The starting design is a nanobody of 120 residues, directed at an L,D-TPase catalytic domain-containing protein from Bacillota.

Target sequence: MYIVKKEFVNQEKNYLLKLNRTAHKLEIYQKADNSVLNEHYSIRPDFDSSGYMMYEKLKSVDCIFGGEKSPTPMGIFKVEKKSAEEYISGYYPKRGKVKFFGYLVIFEDYFIHSDLYDAEVTRETMQDHDTISKDDTFTSGCIRITQSELKWLVENIEPGTTVIM

Starting nanobody: QVQLVESGGGLVQPGGSLRLSCAASGFTFRYYRMTWVRQAPGKGPEWIAVIYWDGSTDRTDSTKGRFTISRDNAKNTLYLQMTSLKPEDTALYYCAKIPPFGDDEDPSYRGPGTQVTVSS

Here is the predicted structure of the unmutated complex.
């Protein structure tokens, strides 16, 4: 159970995302049902909770995130936008352009996305590469998850969803 | 909108020094790696140095330690201190913001550059 003040979250959205840096997990929370609260915690809907939102962990997915020299920022953010489309990153002199399929924008250029693919990879061929990363143990700041978990996020997480990092 | 504006270039004699500046706006400067890149006429871009969040740096061996990258997060400004300049350092020098999902410059996140010409 995650209990948080309403002022820190977007109470109009069903989900909340939380980066667990110690566990290397992206945690996905869903608004708690009053029946679940009453059953587990003996908390009544009218009992001194008017300033709080309550969330139940839906699932916890493996991730990597920014290393020491280029960390993932700490703070409370809201998803700015999302896309199911491919994203082609900038020029890579030794490798050429790279891409990924689908993403959530946390803020500015900080995303939740999949592994990086070479430019020739397509949606048909990428299914053989459903890993967080072949060779990396950290990123340069983005949160990286598997392609299948990312697909779920893109389909279910709305802009305005709170991300705690 | 992201803006990067370089200054401090010009004509200098061999052996001279220059300090380039890059004024940044439109993004949270301290959250990004920043880099200097140069491009001589008829050649591809050449990375010179990168500076990280914590102020640590990596630089290309090709300049033999003559160039030093630094940043001032309070002023949103990136610097390149160049010493012992040689004619082969003649190039357009530009700064770039490095997004967290890339290890190289994105053309949409670079400034227009400042010309450095080393000639007697």
């Amino acid at each position: 159970m995650y209990i948080v003040k309403k002022e820190f979250v977007n109470q109009e959205k069903n989900y909340l995302l939380k980066l667990n840096r110690t566990a290397h997990k992206l945690e996905i929370y869903q608004k708690a049902d009053n029946s679940v609260l009453n059953e587990h915690y003996s908390i009544r809907p009218d009992f001194d909770s008017s300033g709080y939102m309550m969330y139940e962990k839906l699932k916890s997915v493996d991730c990597i995130f920014g290393g020491e020299k280029s960390p993932t920022p700490m703070g409370i953010f809201k998803v700015e936008k999302k896309s199911a489309e491919e994203y082609i990153s900038g020029y890579y002199p030794k490798r050429g352009k790279v891409k990924f399929f689908g993403y959530l924008v946390i803020f500015e250029d900080y995303f939740i996305h999949s592994d990086l693919y070479d430019a020739e990879v397509t949606r048909e061929t990428m299914q053989d590469h459903d890993t967080i990363s072949k060779d990396d143990t950290f990123t340069s700041g983005c949160i990286r998850i598997t392609q299948s978990e990312l697909k779920w996020l893109v389909e279910n997480i709305e802009p305005g969803t709170t991300v705690i990092m | 909108q992201v803006q990067l504006v370089e200054s401090g270039g010009g004509l200098v004699q061999p052996g001279g020094s220059l300090r380039l500046s890059c004024a940044a706006s439109g993004f949270t400067f301290r959250y990004y790696r920043m880099t200097w890149v140069r491009q001589a006429p008829g050649k591809g871009p050449e990375w010179i140095a990168v500076i990280y969040w914590d102020g640590s740096t990596d630089r290309t061996d090709s300049t033999k330690g003559r160039f030093t990258i630094s940043r001032d997060n309070a002023k949103n400004t990136l610097y390149l201190q160049m010493t012992s300049l040689k004619p082969e350092d003649t190039a357009l020098y530009y700064c770039a913001k490095i997004p967290p999902f890339g290890d190289d410059e994105d053309p949409s996140y670079r400034g227009p550059g400042t010309q450095v010409t080393v000639s007697s």

All structures and outcomes here are computed predictions, untested by experiment. Numbering runs sequentially along each chain, not by an antibody scheme, and residues belong to the binder unless marked as the target's.

CDR1 lies against target residues F107 to Y110, and CDR2 meets the target loop around K69. CDR3 pairs K97 with target D109 and sets F101 among target Y87, F100, F111 and C142. Each round alters the reference, the best design so far, beginning with this one.

## Round 1: F27K+R33T

In CDR1, F27 grazes target E108, while R33 rests on target S70 and hydrogen-bonds to target S140. Replacing both is predicted to diminish binding sharply. No reliable pose emerges, so the loss cannot be traced to either change.

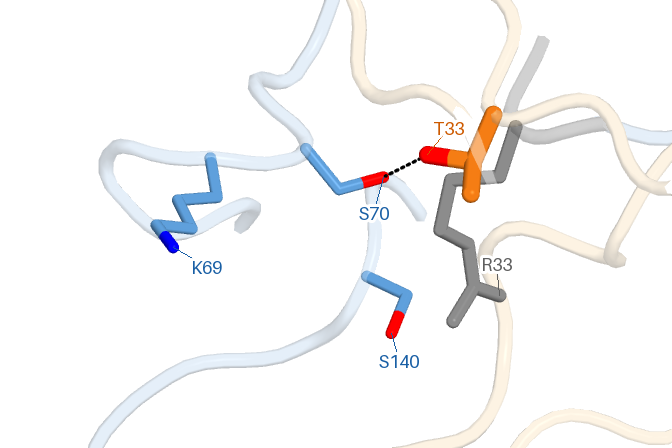
R33T beside target K69, S70 and S140, with the old side chain gray, the new one orange and target residues blue. Throughout, dashed lines are the polar contacts of just the one model drawn; the description keeps to bonds found in a majority of the models.

## Round 2: Y32L+R33L

R33 is replaced again, now with Y32, which lies along target E108, D109 and Y110 and hydrogen-bonds to the first two. Predicted binding is greatly diminished, and the nanobody cannot be placed with confidence. Leucine side chains form no hydrogen bonds, a plausible handicap on this polar surface.

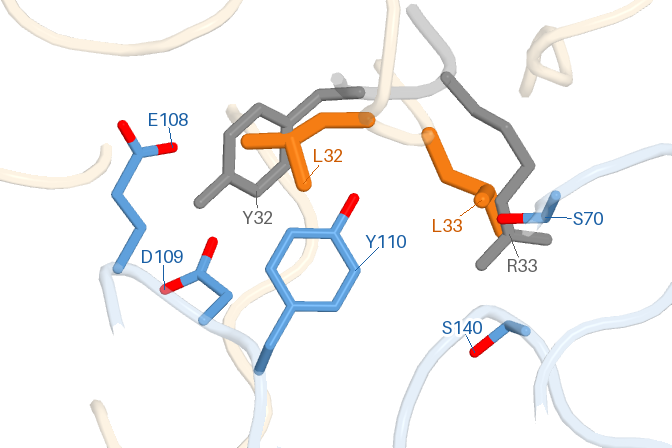
Y32L+R33L with target S70, E108, D109, Y110 and S140.

## Round 3: P100S

P100 in CDR3 nestles against target D109, Y110, G141 and C142. Serine here is predicted to diminish binding. It hydrogen-bonds to the target D109 backbone and still meets target Y110, but loses the other packing, and W53 leaves target P73. Proline's shape and rigidity probably outweigh the added bond.

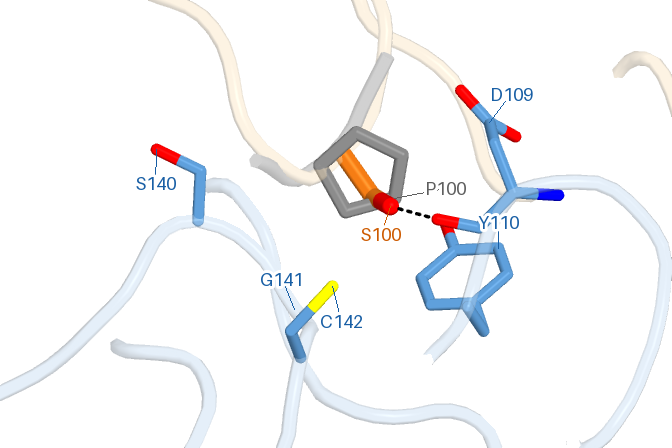
P100S among target D109, Y110, G141 and C142.

## Round 4: F101H

F101 contacts target D109 and the largely aromatic pocket of target Y87, F100, F111 and C142. Histidine is predicted to boost binding greatly, and this design becomes the reference.

H101 keeps most of that packing, hydrogen-bonds to target Y87, and bonds through its backbone to target S89 and Y92. A smaller ring may let the loop settle into these bonds, although D103 and D106 lose their packing.

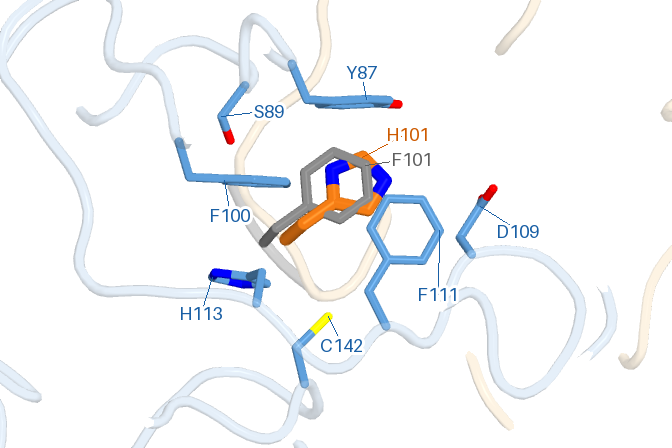
F101H with target Y87, S89, F100, F111 and C142.

## Round 5: D54N

D54 in CDR2 only brushes target K69. With asparagine, predicted binding is essentially unchanged, and the reference stays. N54 lies against target K69 and forms a hydrogen bond between their backbones, a gain perhaps offset by Y109 losing its bond to target D109.

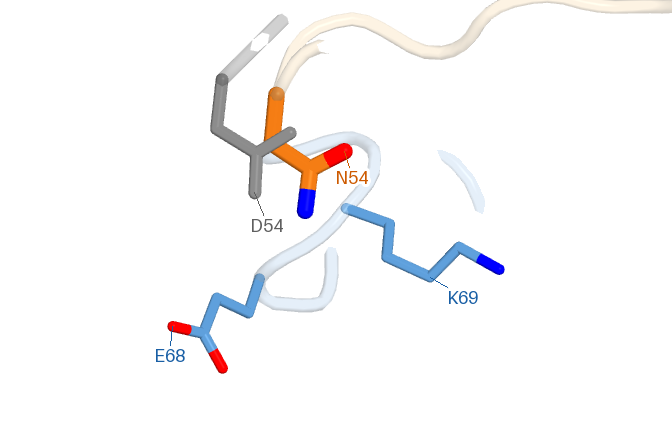
D54N beside target E68 and K69.

## Round 6: D103T

D103 in CDR3 now scarcely reaches target G90. Threonine leaves expected binding about level and is not kept. It touches target Y91 and hydrogen-bonds to its backbone, but these contacts bring no evident benefit.

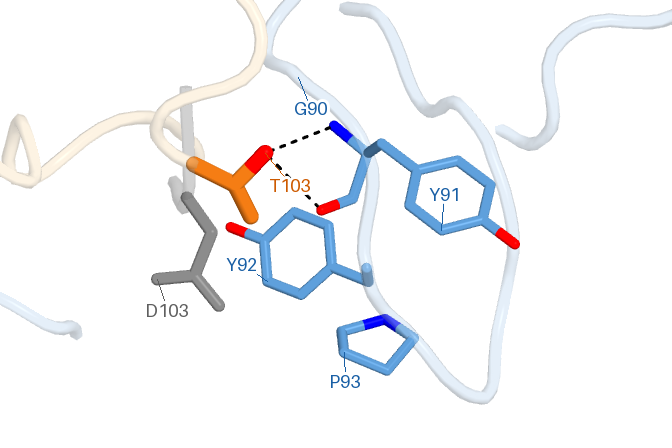
D103T near target G90, Y91 and Y92.

## Round 7: W53A+D54N

W53 covers target S70, P71 and P73 and shares a backbone hydrogen bond with target K69, which D54 skims. Together the changes are predicted to boost binding, and both enter the reference.

The pose shifts: A53 and N54 both bond to the target K69 backbone, and D103 and D106 regain their packing. Since D54N alone makes little difference, removing the bulky tryptophan probably helps the nanobody reseat, possibly in cooperation with N54.

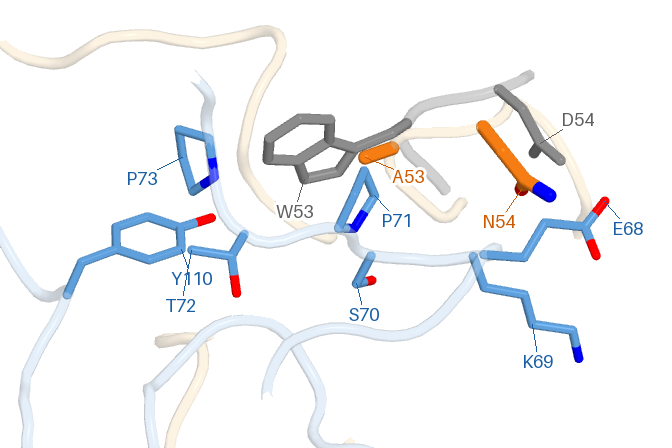
W53A+D54N along target E68 to P73.

## Round 8: T28Q+D106N

T28 in CDR1 hydrogen-bonds to target E108 through both side chain and backbone. D106 in CDR3 touches target G90 and bonds to the target Y91 backbone. Modelled binding hardly moves, so neither change is retained.

Q28 keeps only the backbone bond, and N106 has no lasting contact. In the shifted pose, new bonds from H101 to target D109 and from G102 to target G90 may compensate.

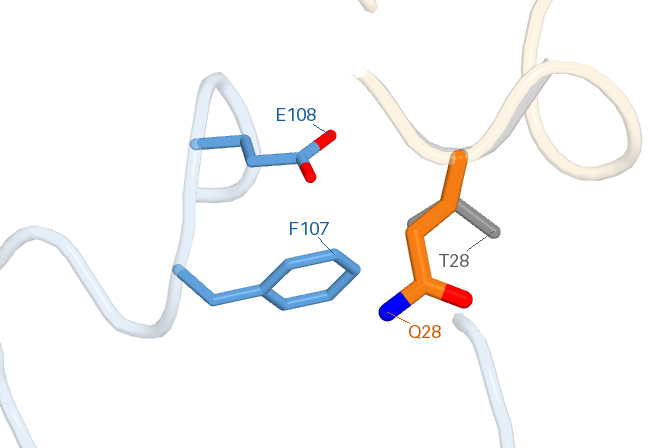
T28Q beside target F107 and E108.

## Round 9: H101L+D103T

H101 now sits against target Y87, F111 and C142, with a backbone bond to target S89, while D103 leans on target Y92. This pair is predicted to boost binding and is carried forward.

L101 additionally reaches target F100 and H113, and the backbones of L101 and T103 bond to those of target G90 and Y91. Leucine may fit the pocket better than either ring. D103T has little effect in round 6, which points toward leucine, though the reference has since changed.

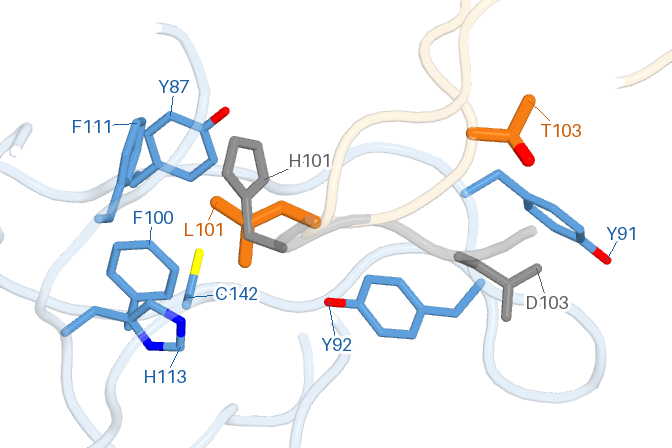
H101L+D103T with target Y87, Y91, F100, F111, H113 and C142.

## Round 10: Y32H

Y32 hydrogen-bonds to target E108 and D109 and presses against both, as well as target Y110. Histidine is predicted to diminish binding severely. H32 keeps the bond to target E108 and contact with target Y110, but loses target D109 entirely. The shorter side chain apparently cannot span this patch.

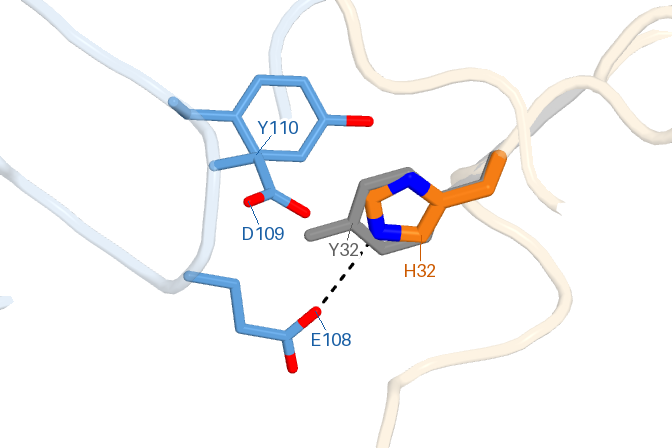
Y32H against target E108, D109 and Y110.

## Round 11: F27Y

F27 has only glancing contact with target E108. Adding a hydroxyl has no appreciable effect on predicted binding, and phenylalanine stays. Y27 remains just as peripheral, which likely explains the indifference.

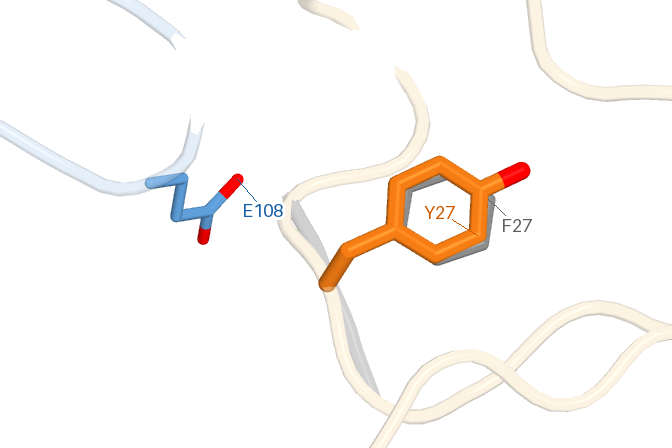
F27Y near target E108.

## Round 12: Y109H

The binder's Y109, in CDR3, hydrogen-bonds to the target's D109. Computed binding holds steady with histidine, and the reference stands. H109 makes almost no contact, suggesting that this particular bond is dispensable.

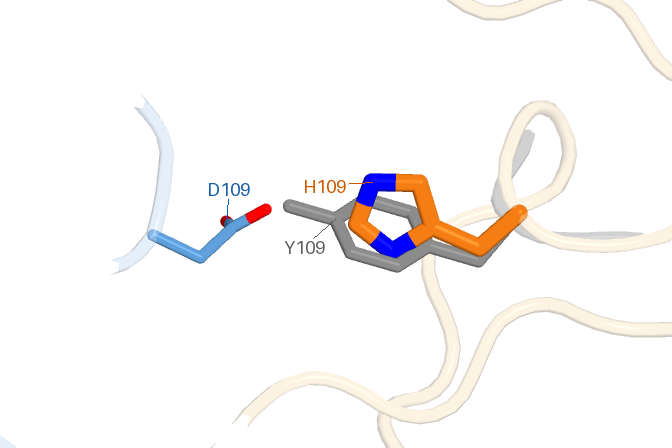
Y109H beside target D109.

## Round 13: R33Q

In the current reference, R33 only skirts target S70 and S140. The change to glutamine is predicted to diminish binding. Q33 gains a hydrogen bond to target S70, and E105 gains contact with target Y91, so the contacts do not explain the loss. Arginine's positive charge may matter at longer range.

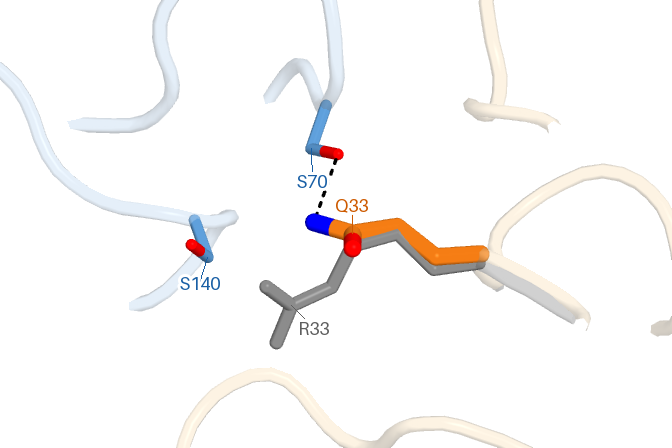
R33Q with target S70 and S140.

## Round 14: A53N+E105A

A53 bonds through its backbone to target K69, and E105 in CDR3 forms a salt bridge with the target's K97. Changing both diminishes predicted binding.

N53 keeps its backbone bond and adds contact with target S70 and P71, while A105 merely grazes target Y91. The lost salt bridge, renewed bulk at position 53, or both could be responsible.

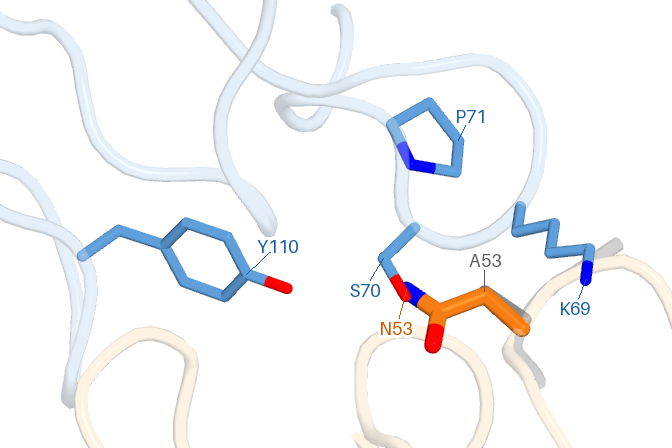
A53N near target K69, S70 and P71.

## Round 15: S56T

S56 in CDR2 lies just within reach of target K69. Threonine is predicted to leave binding much as it is and is not adopted. Its contact is equally faint, so the extra methyl group seems to find nothing to engage.

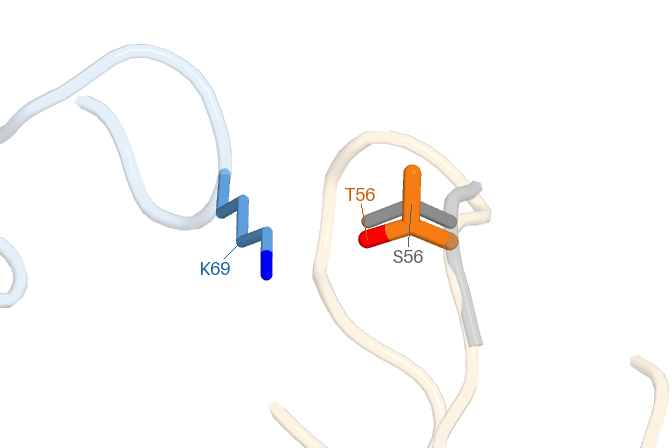
S56T beside target K69.

## Round 16: K97N

The binder's K97, at the base of CDR3, forms a salt bridge with target D109. With asparagine, binding is predicted to diminish steeply. N97 has no stable target contact, the pose moves, and Y32 loses its bond to the target D109 backbone. The charge pair probably anchors neighboring contacts too.

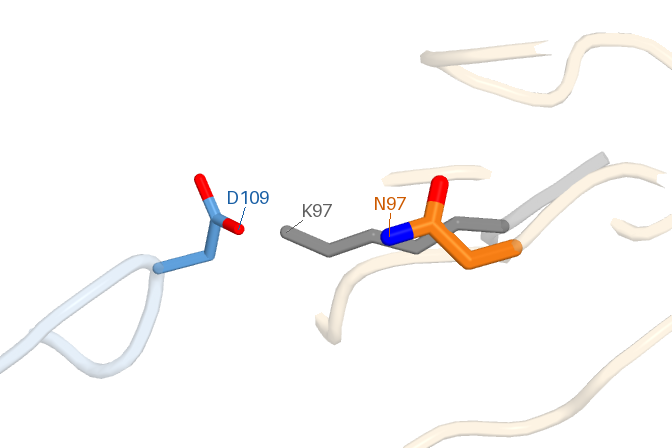
K97N with target D109.

## The best design and what the target favors

The best design comes from round 9 and carries W53A+D54N+F101L+D103T relative to the start. Together these changes are predicted to boost binding greatly, and the interface is modelled with confidence.

Its sequence: QVQLVESGGGLVQPGGSLRLSCAASGFTFRYYRMTWVRQAPGKGPEWIAVIYANGSTDRTDSTKGRFTISRDNAKNTLYLQMTSLKPEDTALYYCAKIPPLGTDEDPSYRGPGTQVTVSS

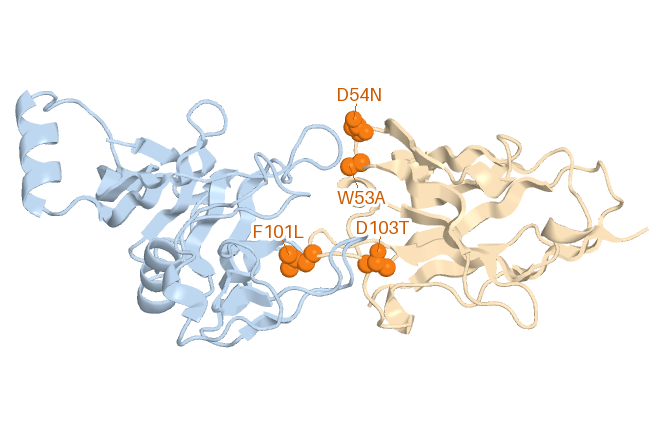
The final complex, with the target pale blue, the binder pale orange and side chains that differ from the start as orange spheres.

The predictions favor a binder that grips the target's acidic E108 and D109 with tyrosine at 32 and a positively charged lysine at 97, supported by T28, Y31 and a proline at 100. At 101, they prefer a side chain less bulky than phenylalanine, with hydrophobic leucine doing best in company with T103, their backbones bonded to target G90 and Y91. In CDR2, they favor a small alanine at 53 beside N54, holding target K69 through the backbone.

Positions 27, 56 and 109 tolerate the conservative changes tried, without gain. The predictions argue against shortening Y32, removing the charge of K97 or R33, trading P100 for serine, or enlarging A53 while giving up the E105 salt bridge.